A helical minibinder against an SRPBCC family protein

The surface this binder covers is a stretch of the target's beta strands and their bordering loops, a mixture of hydrophobic, polar and charged side chains. The binder has 80 residues and meets it mainly with its first two helices.

Target: MEFYRIVNLKSSEQDLQHELTLSNLEEFCTEIFNLNTPTETDVQIGGIWGEFTLRRNEIKGGIRFALVECPNALCWTITTGYPPNPDSIIIHLTINRKEKDEVFIEEINEFLDDIEVNLKKFLQQN

Starting binder: NNEKEFKDKLTLLYAILFSAEQEEDPEEIQNYLDDFEEIAQEVAKEFGNEEIKKFPEMLKKGDKESIKKVMEKIVEISQQ

Every structure here is computed, and each effect comes from a model's assessment of the interface, with nothing measured. Each candidate makes one replacement in the current lead, initially the starting binder, and is compared with it.

We begin with Y32->E, in the binder's second helix, where tyrosine rests on target T94. Modelled in complex, this variant is seemingly a much weaker binder. The pose shifts and the glutamate lies near target E2, so lost aromatic packing and charge repulsion probably both contribute.

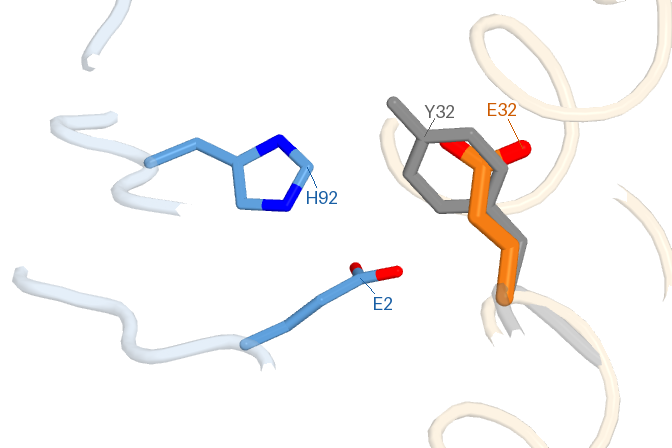
Y32->E near target E2 and H92, with the old binder laid onto the new pose, the old side chain gray, the new one orange and target residues blue. Throughout, dashed lines are the polar contacts of just the one model drawn; the text counts only contacts that most of the models share.

I16->V shortens a first-helix side chain that lies against target E2. The replacement is predicted to be binding-neutral. Valine keeps that contact, suggesting the extra carbon contributes little.

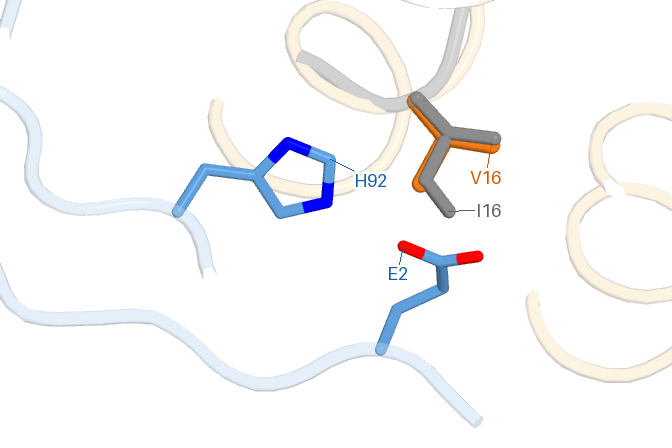
I16->V beside target E2 and H92.

T11->V removes a first-helix hydroxyl, where threonine hydrogen-bonds to target N85 and packs against I6, Y82 and I90. Binding is expected to stay about level, so the lead is unchanged. Valine, nearly the same shape, touches target I6, P84, N85 and I90, and that packing may offset the missing bond.

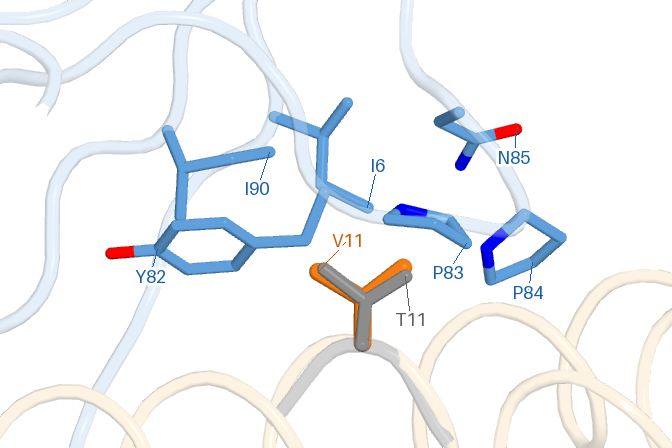
T11->V among target I6, Y82, P83, P84, N85 and I90.

Further along that helix, S19->D replaces a serine hydrogen-bonded to target H92. The variant is predicted to associate less readily than the current lead. The bond survives, and binder E23 even gains a salt bridge to target R64, so the contacts leave the loss unexplained.

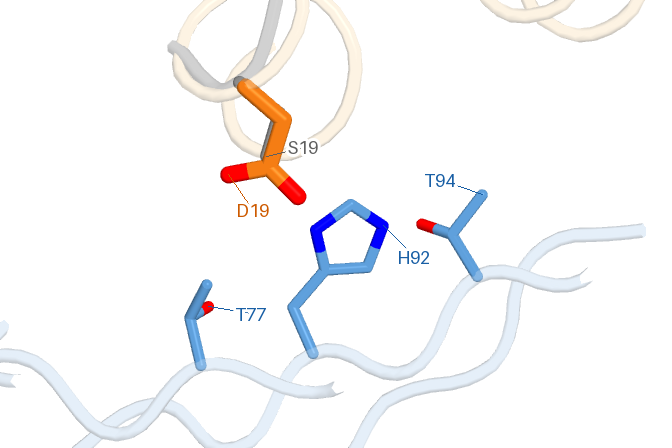
S19->D with target T77, H92 and T94.

D35->Y alters a second-helix aspartate that hydrogen-bonds to the backbone of target M1 and sits against the like-charged E2. With it, modelled binding declines sharply. Tyrosine leans on target Y4, the backbone bond disappears and the pose shifts. Any relief from repulsion seems outweighed by the disruption.

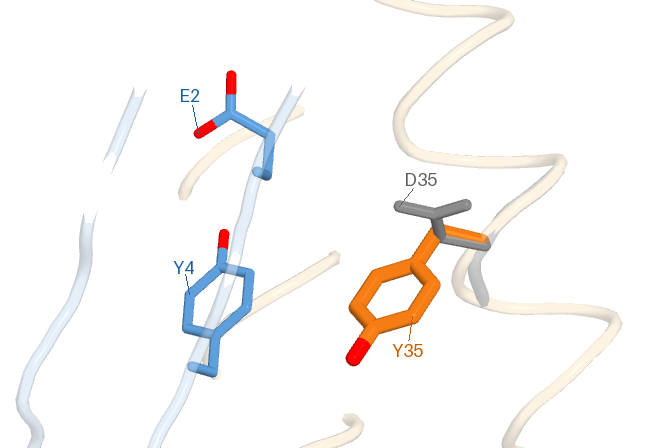
D35->Y near target E2 and Y4, with the old binder laid onto the new pose.

Q22->E changes a first-helix glutamine that touches target I59 and hydrogen-bonds to the backbone of K60. Put simply, the binder is predicted to stick less tightly. Glutamate finds no lasting partner, plausibly because it cannot donate a hydrogen bond as the amide can.

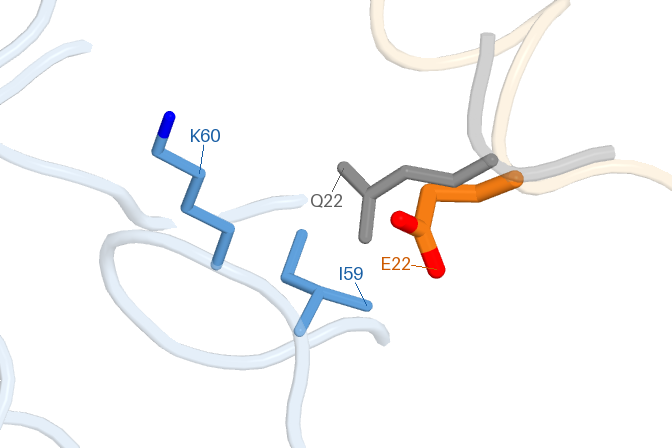
Q22->E beside target I59 and K60.

In the fourth helix, S78->I replaces a serine nestled against target P83 and P84. The modelled variant appears to be a weaker binder. Isoleucine touches only P84, and binder K7 loses that proline, as though the added bulk disturbs the fit around the loop.

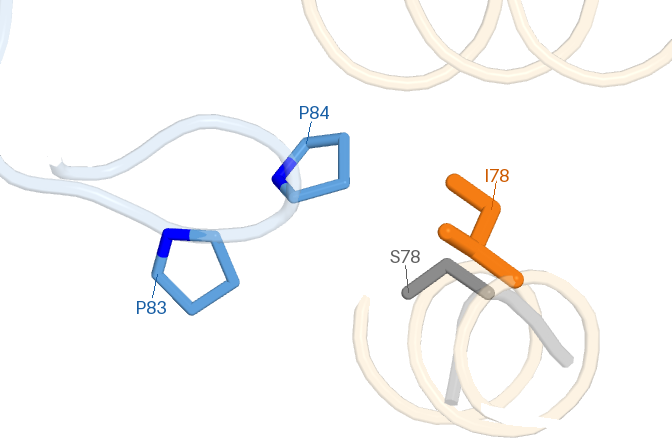
S78->I beside target P83 and P84.

D35->T returns to the aspartate that contacts target M1 and E2. This is a predicted loss for binding. Threonine still touches E2, but the bond to M1 goes and the pose moves. As with tyrosine, the aspartate's hydrogen bonding seems worth more than removing its charge.

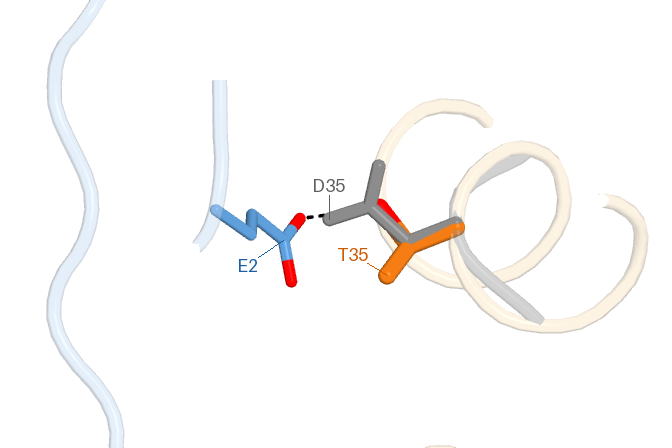
D35->T beside target E2, with the old binder laid onto the new pose.

D8->M replaces a first-helix aspartate lying over target Y4 and I6. Binding is expected to fall far below that of the current lead. Methionine might seem to suit those neighbors, but the model cannot place this binder reliably, so the cause is uncertain.

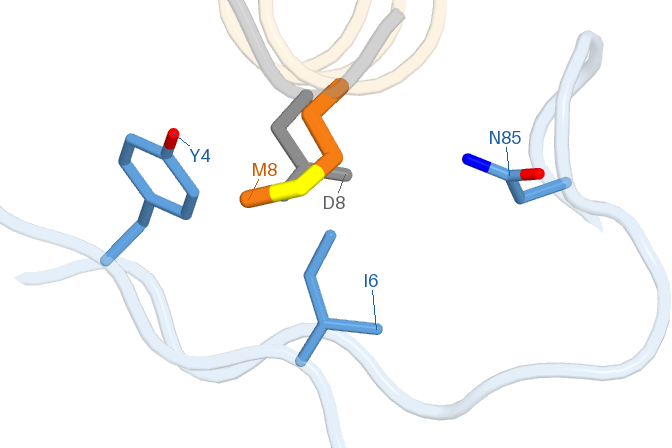
D8->M with target Y4, I6 and N85.

S19->N revisits the serine bonded to target H92. The variant is predicted to associate less readily. Asparagine keeps the bond, just as aspartate does. Since the neutral and charged replacements both do worse, size is a likelier problem than charge.

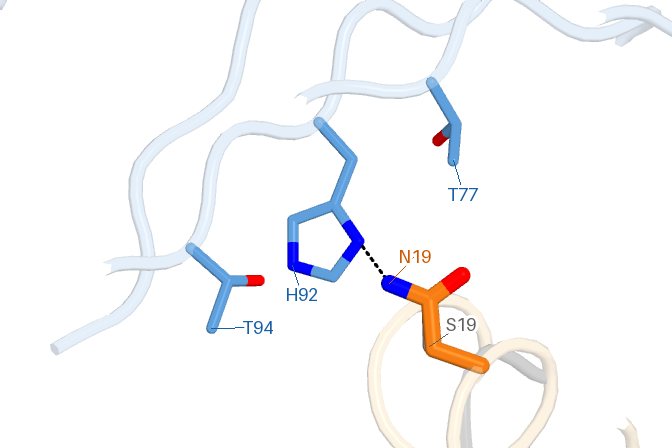
S19->N with target T77, H92 and T94.

T11->I again replaces the threonine among target I6, Y82, N85 and I90. Predicted binding declines. Isoleucine touches only target P84 and I90. Valine is tolerated without a hydroxyl, so the extra carbon is probably too much for this spot.

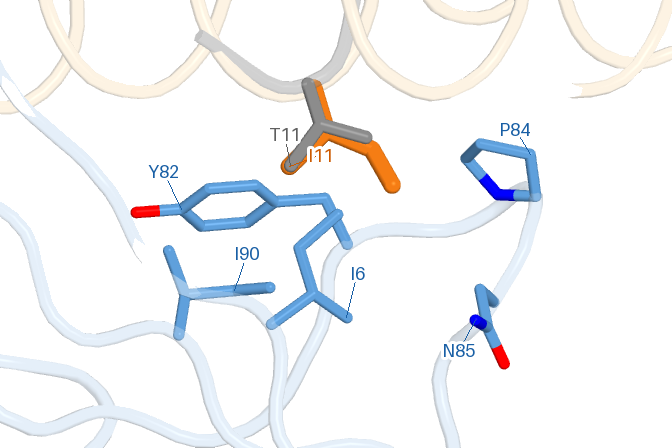
T11->I among target I6, Y82, P84, N85 and I90.

E28->L replaces a second-helix glutamate hydrogen-bonded to target N96. The binder is predicted to stick more tightly, and this candidate becomes the current lead. Leucine only grazes target A73, while binder N31 settles against N96. Shedding a charge at the rim may help, but the contacts offer no clear explanation.

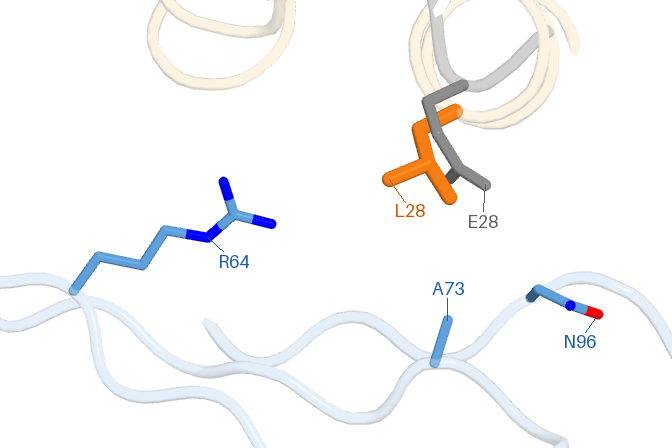
E28->L near target R64, A73 and N96.

Q22->N shortens the glutamine that, in this lead, packs on target K60 and bonds to its backbone. In the model, the variant looks like a weaker binder. Asparagine makes no stable contact with the target. Taken with glutamate, this suggests the position needs both an amide and glutamine's reach.

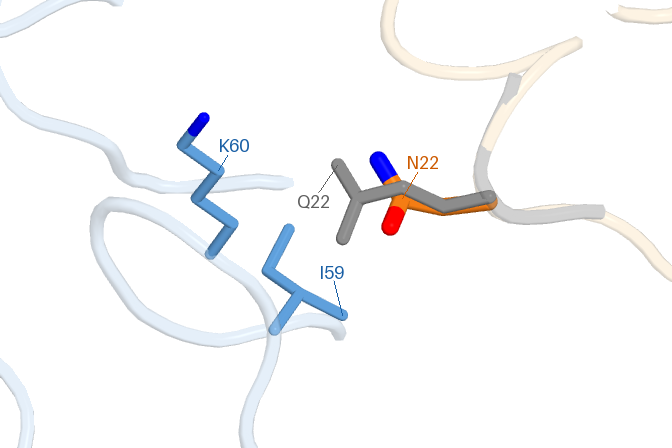
Q22->N beside target I59 and K60.

S78->L returns to the serine against target P83 and P84. It is a large predicted loss for binding. Leucine retains only P84, and binder K7 and L10 both come away from that proline. As with isoleucine, crowding is the likely cause.

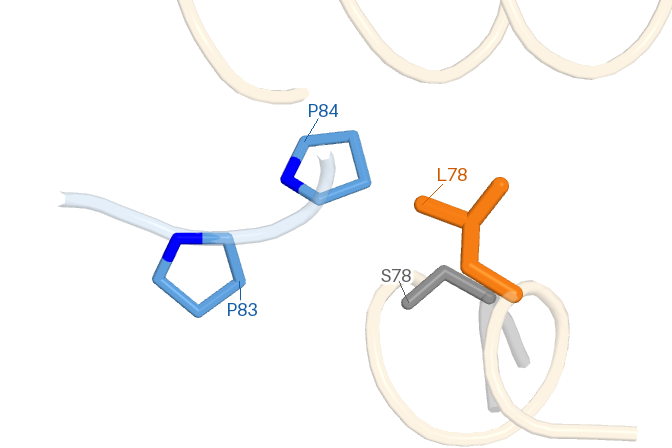
S78->L beside target P83 and P84.

E23->H changes a binder loop residue that just brushes target R64. Binding is expected to decrease relative to the current lead. Histidine makes equally little contact, and binder S78 loses target P83. A weak attraction between glutamate and arginine may be missed, though the contacts do not establish it.

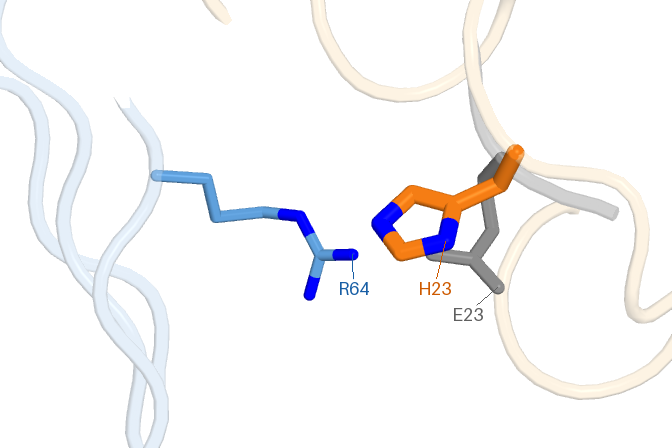
E23->H near target R64.

F18->E replaces a first-helix phenylalanine resting on target K60. The variant is predicted to associate far more readily and becomes the current lead, with L28 retained. Glutamate forms a salt bridge with K60 and packs against both it and target Y82. The pose shifts, bringing binder D8 to bond with target N85, K9 onto Y4 and T11 onto P83. Pairing the lysine's charge probably drives the gain, perhaps helped by this reseating.

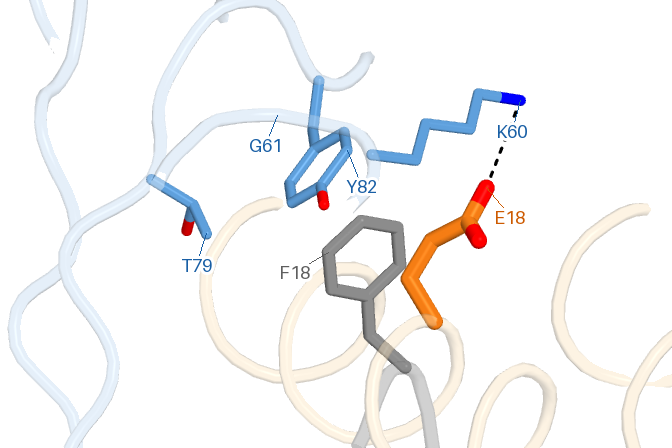
F18->E with target K60, G61, T79 and Y82.

L12->H replaces a first-helix leucine now packed against target Y4 and I90. Modelled binding declines steeply. Histidine keeps Y4 and hydrogen-bonds to target E2, but leaves I90, while binder E18 loses its packing on K60. A polar ring seems a poor substitute on this hydrophobic patch.

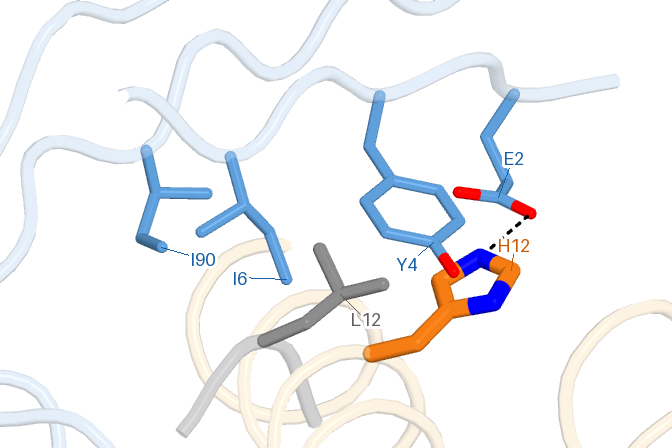
L12->H among target E2, Y4, I6 and I90.

The best design overall is E28->L + F18->E, predicted to bind far better than the starting binder, with a confidently modelled interface.

Final binder: NNEKEFKDKLTLLYAILESAEQEEDPELIQNYLDDFEEIAQEVAKEFGNEEIKKFPEMLKKGDKESIKKVMEKIVEISQQ

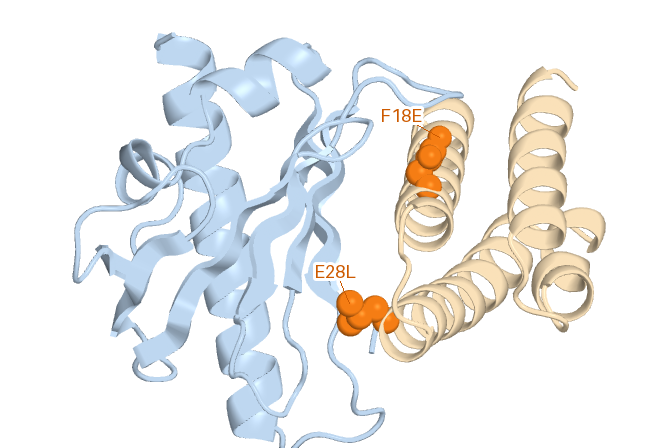
The whole final complex, with the target pale blue, the binder pale orange and the side chains that differ from the start as orange spheres.

For this target, the predictions favor a first helix that lays compact side chains over the hydrophobic patch of target Y4, Y82 and I90: threonine or valine at binder position 11, and leucine at 12. At position 16, isoleucine and valine do equally well in the starting pose. Target K60 is best met by two binder residues, glutamate at 18 for its charge and glutamine at 22 for its backbone.

On the second helix, the predictions favor leucine over glutamate at 28, and keeping Y32 and D35. In the final pose both engage target H92 and T94, and the tyrosine also hydrogen-bonds to R64. Binder D8, now bonded to target N85 and S88, is worth keeping, as is E23. The changes to avoid are extra bulk at binder 11, 19 and especially 78 beside the target's prolines, a polar ring at 12, and an acid in place of the tyrosine at 32.